Designing a minibinder against an Asteraceae disease resistance protein

The target is a disease resistance N-terminal domain-containing protein from Asteraceae, and the sequence used here may cover just one domain of it.

Target sequence: MAELVLSALLPVLFEKLASATLKSIARNKGIDAKIKKWQRSLIQIQGVLTYASHKEITNQSVKRWLNDLQHLAYDIDDVLDDLATEAMHREFIRESKAITNKT

Starting binder, 91 residues: SAEEVDEELEEEHEELEEEMDEAMEEPNPDAEAFKELLLNTLKDFMEIIKALGEEELEIKKKAAKIFKVLKKVFLIYFQAFLFFIKVKNNN

This is the structural model for those sequences.
Amino acid sequence: MAELVLSALLPVLFEKLASATLKSIARNKGIDAKIKKWQRSLIQIQGVLTYASHKEITNQSVKRWLNDLQHLAYDIDDVLDDLATEAMHREFIRESKAITNKT
Amino acid sequence: SAEEVDEELEEEHEELEEEMDEAMEEPNPDAEAFKELLLNTLKDFMEIIKALGEEELEIKKKAAKIFKVLKKVFLIYFQAFLFFIKVKNNN
Repeated sequence: MAELVLSALLPVLFEKLASATLKSIARNKGIDAKIKKWQRSLIQIQGVLTYASHKEITNQSVKRWLNDLQHLAYDIDDVLDDLATEAMHREFIRESKAITNKT
Repeated sequence: SAEEVDEELEEEHEELEEEMDEAMEEPNPDAEAFKELLLNTLKDFMEIIKALGEEELEIKKKAAKIFKVLKKVFLIYFQAFLFFIKVKNNN
């Protein structure tokens, strides 16, 4: 039970945090490599926690952690949506400025 | 300002370490190793955000909000880990 919840919730959080928005920002030299390293660390964290939870543990503490994590996941969703919109807008403006020098 | 965001990130990172140390009642090598993994992972994210400058301040502020949420997530992960190894050690 607990391991199933932890293994499902962590990948969702990982995908949100590794969004194309952060990759677009990080394409400025050296940052893209740091994001990939960071993504691998998140996978390692998931593996450690999943292994530690392999024992049968079903109780009130797990329910509380699940509720808190779900709430935080919604908060992250909202911020990531705002961030994706802002990053695409900035990229579009940069491309427009690069083109305007052709008159 | 971008400098103010960076200072907040440093404070949040230090707070997480303090909270993890408070949660860990007794020294445990596995708990110490997981603590360091979580702290180093959050630090890597902090370094990504620090690479954003004043021209990218609105994006930087939003990423800092994500950082603060991730700090809370990692504290929950650490508390869960401590609970899992405590059940193991009571045998």

The site is a long, mostly helical and largely hydrophobic surface. Binder helix 2 lies along target W38, L42, I45 and V48. Binder helix 3 follows target W65, L69, L72, V79 and L83, and charged target residues line the edges. Every structure and outcome described here comes from computation rather than experiment. Each design is made from, and compared with, the best one so far, called the working design.

Design 1. K62L likely favors complex formation. In binder helix 3, the original lysine touches only target L83, whereas leucine also reaches target V79 and D82. A branched, uncharged side chain probably suits this partly hydrophobic patch better. Nearby, binder E56 gains a salt bridge to target K29, and binder E58 meets target E86. K62L is carried forward.

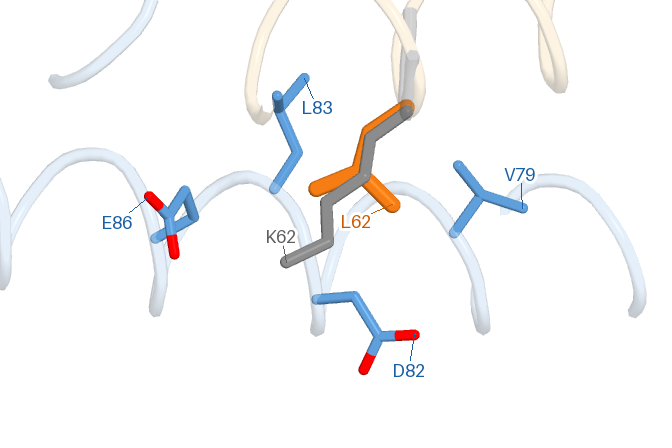
K62L, with the old side chain in gray, the new one in orange, and target V79, D82, L83 and E86 in blue. These views use one predicted model apiece and draw its polar contacts as dashes; a bond that most other predictions lack is treated as absent in the text.

Design 2. Carrying V69K and F84Y, the binder is predicted to attach more firmly. Both positions lie in helix 3. Lysine keeps the valine's contacts with target L72, D75 and I76 and adds a salt bridge to D75, showing how one side chain can pack with its stem and pair with its tip. Tyrosine stays on target A52 and S53 but trades L49 and V62 for I57. Neither change can be credited alone, and both enter the working design.

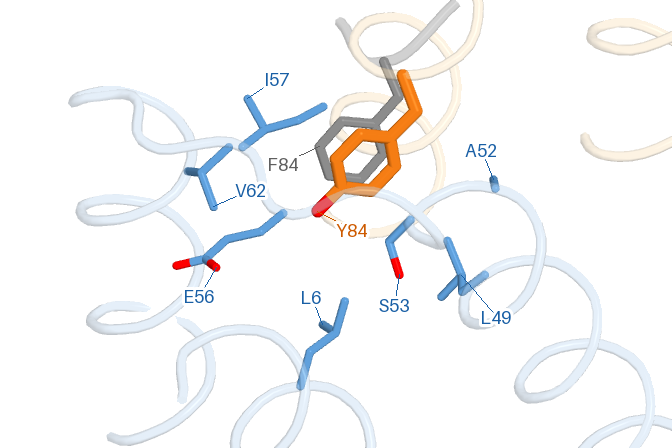
F84Y among target L49, A52, S53, I57 and V62.

Design 3. K65Y, compared with the working design, produces much looser predicted binding. The helix 3 lysine rests against target V79, but tyrosine finds no lasting partner. Contacts with target L42, E86 and R90 also disappear elsewhere. A rigid ring may be unable to lie where the flexible lysine does. The change is dropped.

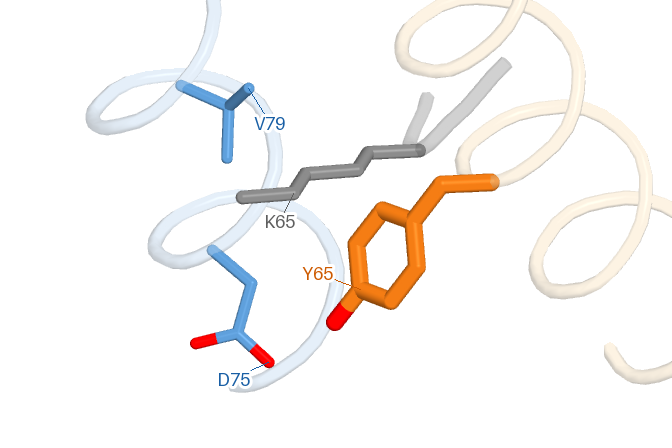
K65Y beside target D75 and V79.

Design 4. V73I likely leaves complex formation about unaffected. Both side chains sit against target L69 and L72 from the middle of helix 3, although isoleucine lacks the valine's contact with target L9. This leucine-rich patch seems to accept either branched residue, with no reward for the extra carbon. Valine stays.

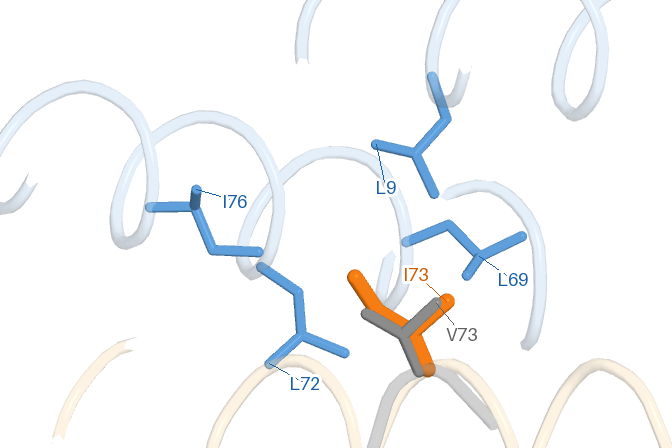
V73I with target L9, L69, L72 and I76.

Design 5. With E55M, the binder is expected to attach with roughly equal firmness. This loop position loses its salt bridge to target K29 but keeps a backbone hydrogen bond to target R90, while binder F74 leaves target L42. The salt bridge may be worth little, as is common for charge pairs exposed to water. The change is not kept.

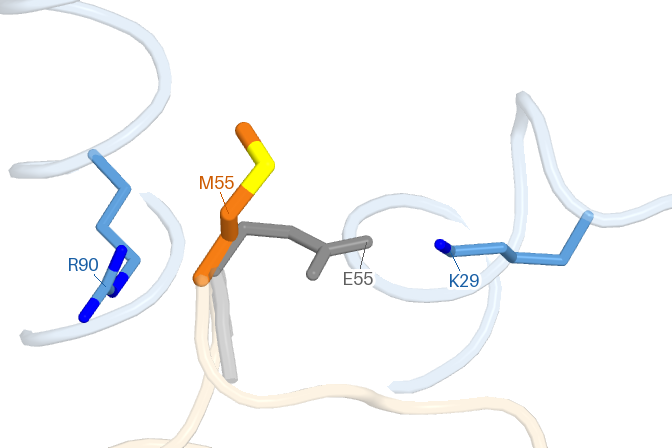
E55M near target K29 and R90.

Design 6. L37Y, F81V and F83N together give looser modelled binding than the working design. In helix 2, tyrosine retains target Q44 and I45, adds S41 and hydrogen-bonds to Q44. In helix 3, however, valine only grazes target V48 and A52, and asparagine gives up the ring's contacts with target I57, N59, V62 and W65. The lost aromatic packing plausibly outweighs the new bond, though the effects are not separated. None is retained.

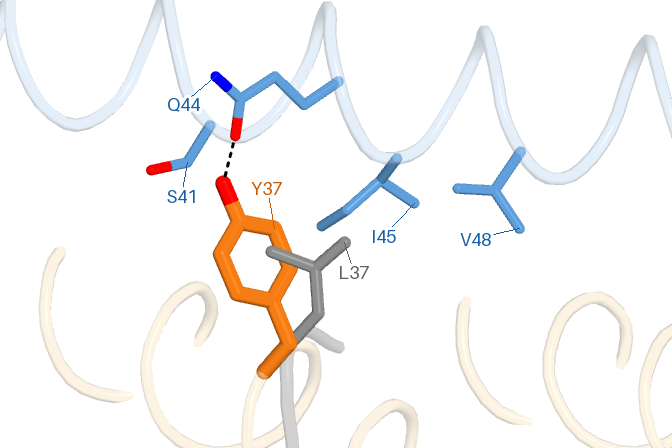
L37Y with target S41, Q44, I45 and V48.

Design 7. The combination of L37F, E56T and Y77D is predicted to disfavor complex formation strongly. No reliable arrangement of the complex emerges, so only the old contacts can guide us. Binder L37 lies on target Q44 and I45, binder E56 pairs with target K29, and binder Y77 nestles among target L6, L10, I45, L49 and L69. Putting a charge into that hydrophobic cluster is the likeliest problem, but it is not tested alone. The set is discarded.

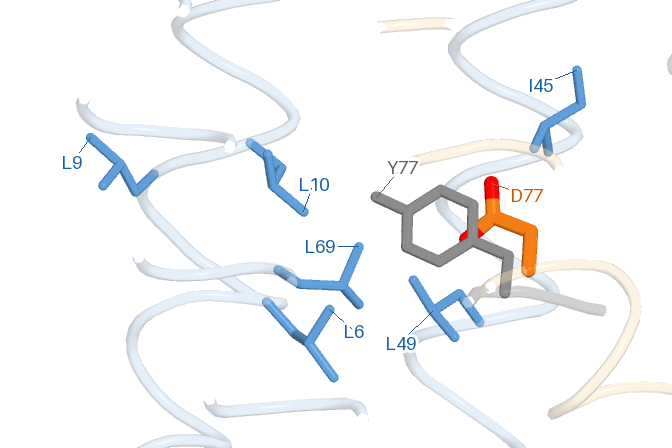
Y77D among target L6, L10, I45, L49 and L69.

Design 8. Carrying L38F, the binder is expected to attach less firmly. The ring in helix 2 touches target I45 just as leucine does, but binder F34 and Y77 lose that same residue, and binder F74 loses target L42. The larger side chain appears to displace its neighbors without reaching anything new. Leucine stays.

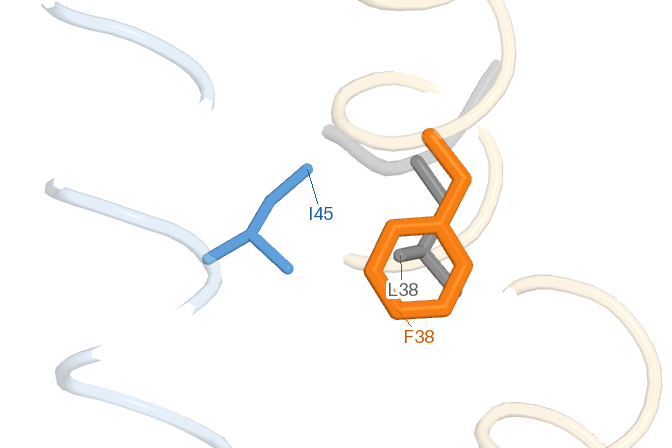
L38F next to target I45.

Design 9. E47R, Y77F and F81N produce far looser predicted binding, with no dependable model of the complex. Binder E47 has no stable target contact to lose. Y77F removes a hydroxyl from the ring lying among target L10, I45 and L49, and F81N puts a small polar group where a ring covered target V48 and A52. Either could matter, and the blame cannot be divided. All are rejected.

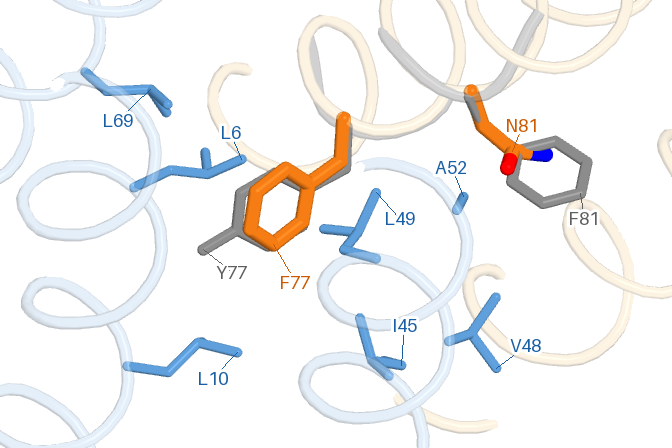
Y77F and F81N, laid onto the earlier design's pose, with target L10, I45, V48, L49, A52 and L69.

Design 10. K69H with A80S likely disfavors complex formation by a wide margin. Histidine touches target L69 and L72, but loses the lysine's salt bridge to target D75 and its contact with I76. Farther along helix 3, serine leaves target W65 and merely brushes target E3. A shorter, mostly neutral residue is probably a poor partner for the aspartate, and a hydroxyl may suit the tryptophan patch poorly. Neither change is kept.

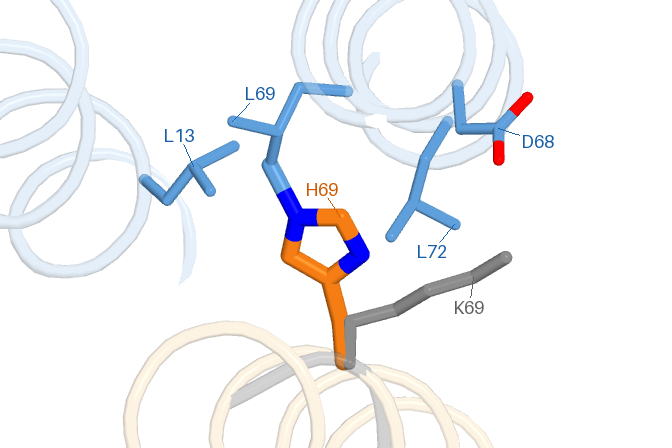
K69H, with the old binder laid onto the new pose, near target L13, D68, L69 and L72.

Design 11. With L52K, K69L and K72Y, the binder is predicted to attach far less firmly. Its placement becomes uncertain, so the new contacts are unknown. The changes put a charge where a loop leucine met target I25, remove the partner of target D75, and set a ring where lysine lay on target L72. Any of these might contribute, and the working design stands.

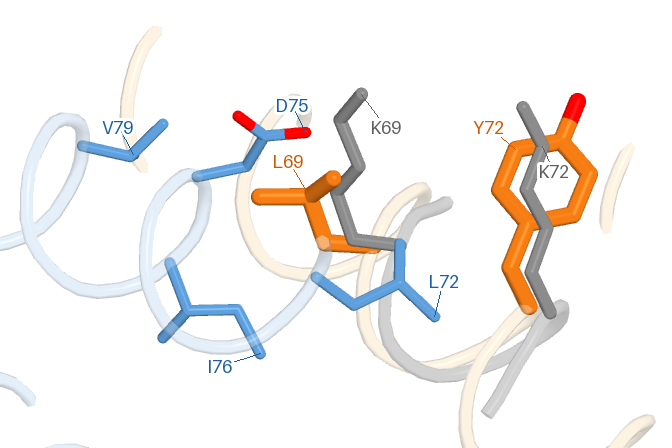
K69L and K72Y with target L72, D75, I76 and V79.

Design 12. L62F, compared with the working design, produces much looser computed binding. Leucine fits against target V79, D82 and L83, whereas the phenylalanine variant cannot be placed with confidence. The contacts therefore do not explain the loss, and we learn only that this particular sequence fares badly. Leucine is retained.

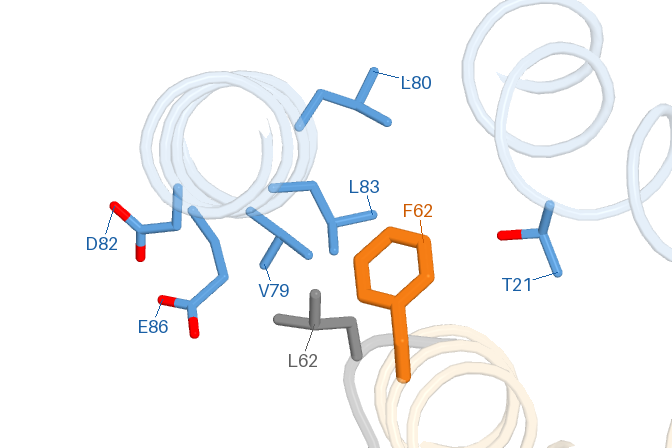
L62F near target T21, V79, L80, D82 and L83.

Design 13. A63F likely favors complex formation strongly. The helix 3 alanine makes no persistent contact, but phenylalanine reaches target T21, S24, I25 and L83. The ring seems to fill unused space between target helices. Binder I48 also gains target I25, and binder I76 gains target D68, although some contacts go, including the salt bridge from binder E56 to target K29. As the only change, A63F earns the credit and joins the working design.

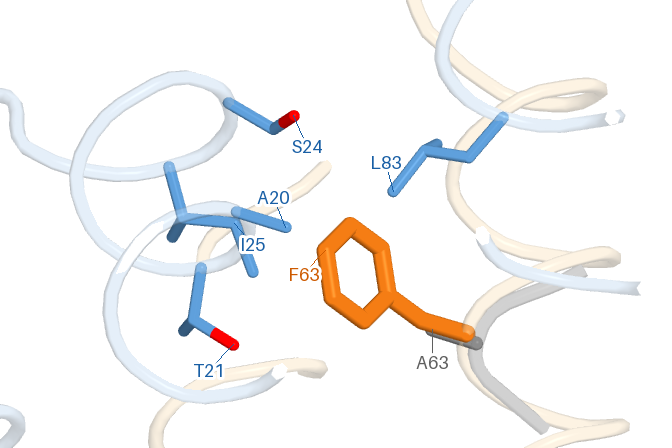
A63F with target A20, T21, S24, I25 and L83.

Design 14. Carrying E56L and E58K, the binder is expected to attach much less firmly. Loop residue E56, now paired with target R27, becomes a leucine that leans on target K29. In helix 3, the new lysine loses the glutamate's contact with target E86. The whole binder shifts, and its E55 and I59 lose target R90. Making this region more positive may sit badly with the nearby basic target residues. Both changes are dropped.

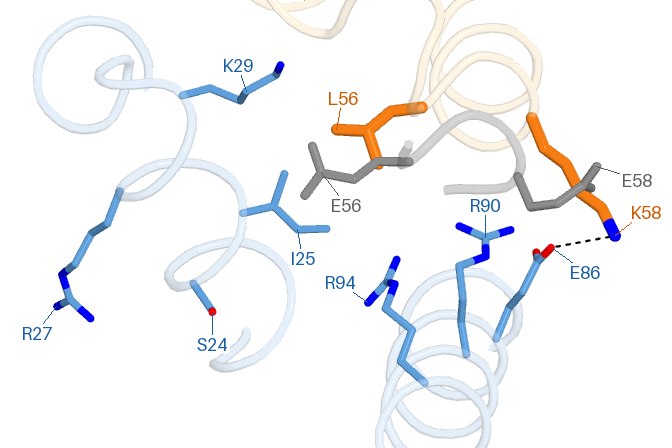
E56L and E58K near target R27, K29, E86 and R90.

Design 15. E55D, K65Y and F81R yield far looser predicted binding, and no trustworthy complex. E55D shortens the loop residue that has a backbone hydrogen bond with target R90, and F81R brings a charge to hydrophobic target V48. K65Y, beside target V79, is already very costly alone in design 3, so this result says little about the other changes. None is carried forward.

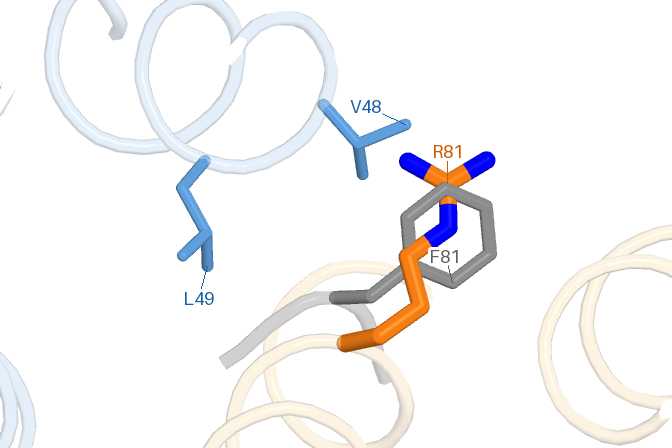
F81R beside target V48 and L49.

Design 16. L38P, L52F and Y77L are predicted to disfavor complex formation greatly. Proline hardly reaches target I45 and may distort helix 2, since it lacks a backbone hydrogen-bond donor. Leucine at binder position 77 keeps target L49 and L69, but loses L10, F14, I45 and the tyrosine's hydrogen bond to Q46. The loop phenylalanine keeps target I25 and adds S24, while binder F63 loses I25. Thinner central packing is a reasonable explanation, and the set is rejected.

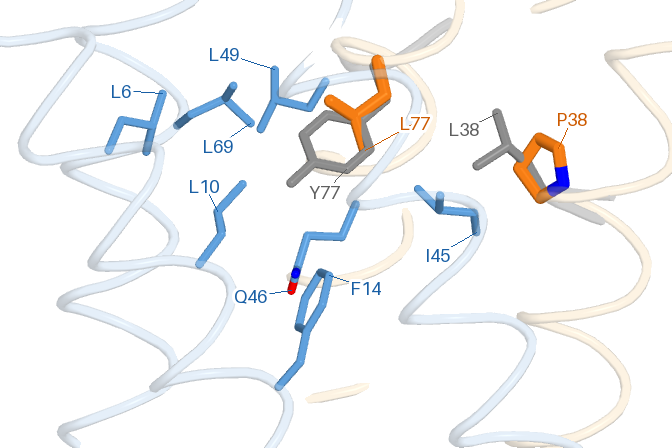
Y77L and L38P with target L10, F14, I45, Q46, L49 and L69.

Design 17. With D44W, L52F and L62W, the binder is modelled as attaching much less firmly. Binder W44, in helix 2, touches target K37, W38 and S41 but forfeits the salt bridge to K37. Binder F52 adds target I31, and binder W62 loses target V79 and D82. Binder F63 also comes away from target T21 and S24, suggesting that the combined bulk disturbs existing packing. The working design is unchanged.

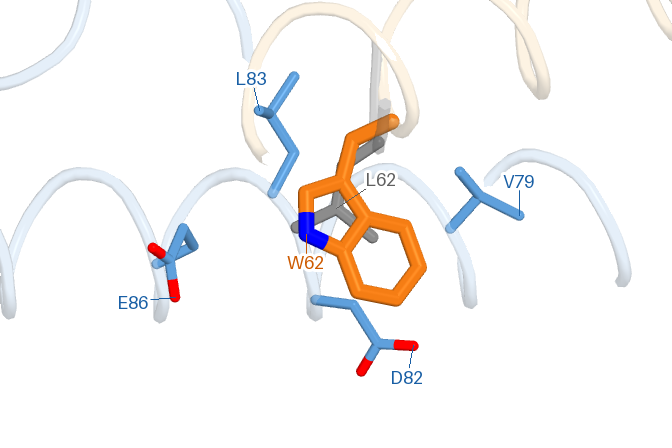
L62W with target V79, D82, L83 and E86.

Design 18. N40E, A80L and F83Y, compared with the working design, produce tighter predicted binding. In helix 2, glutamate forms a salt bridge to target K37 where asparagine had no regular partner. In helix 3, leucine extends the alanine's contact with target W65 to L6, L49 and V62. Tyrosine keeps target N59, V62 and W65 and adds target E56. Charge pairing and fuller packing may both help, but no change is isolated. All are carried forward.

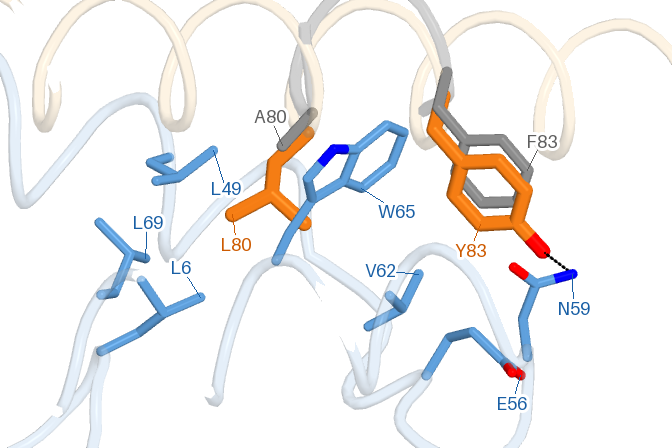
F83Y and A80L among target L6, L49, E56, N59, V62 and W65.

Design 19. L62F, made in the updated working design, likely leaves complex formation essentially unaffected. Phenylalanine keeps target V79, D82 and L83 and adds E86, without a clear benefit. The same change is very costly in design 12, so its effect seems to depend on the surrounding sequence, or the earlier result partly reflects an uncertain model. Leucine stays.

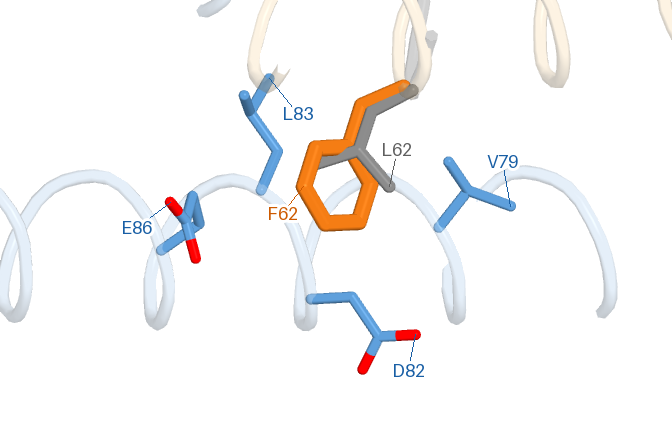
L62F beside target V79, D82, L83 and E86.

The best design overall is design 18, which carries N40E, K62L, A63F, V69K, A80L, F83Y and F84Y. It is predicted to bind far better than the starting binder, and its interface is modelled with confidence.

Final sequence: SAEEVDEELEEEHEELEEEMDEAMEEPNPDAEAFKELLLETLKDFMEIIKALGEEELEIKKLFAKIFKKLKKVFLIYFQLFLYYIKVKNNN

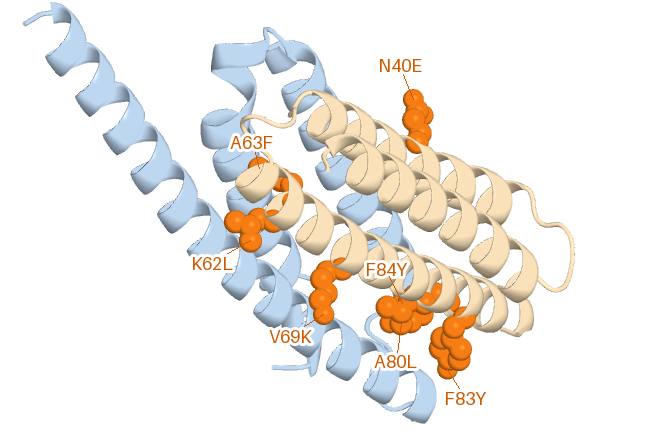
The final complex, with the target in pale blue, the binder in pale orange, and side chains that differ from the start as orange spheres.

What, then, does this target want? The predictions favor a continuous hydrophobic face across binder helices 2 and 3. The clearest evidence supports phenylalanine at binder position 63, reaching target T21, I25 and L83, and leucine rather than lysine at 62. In the middle, the favored binder keeps leucine at 38, valine or isoleucine at 73, and tyrosine at 77, while its T41, F45 and I48 gather around target W38. Toward the end of helix 3, it has leucine at 80 and aromatic rings at 81, 83 and 84, although the evidence for these and for position 77 comes from grouped changes.

At the edges, the predictions favor designs with complementary charges, again on grouped evidence: binder K69 against target D75, binder E40 and D44 against target K37, and acidic residues at binder positions 56 and 58. They disfavor phenylalanine at binder position 38, tyrosine at 65, and combinations that shrink the rings at 77, 81 or 83 or replace them with charges. Added bulk is expected to help most where a small residue leaves target surface uncovered, and to do little or cause harm where the interface is already filled.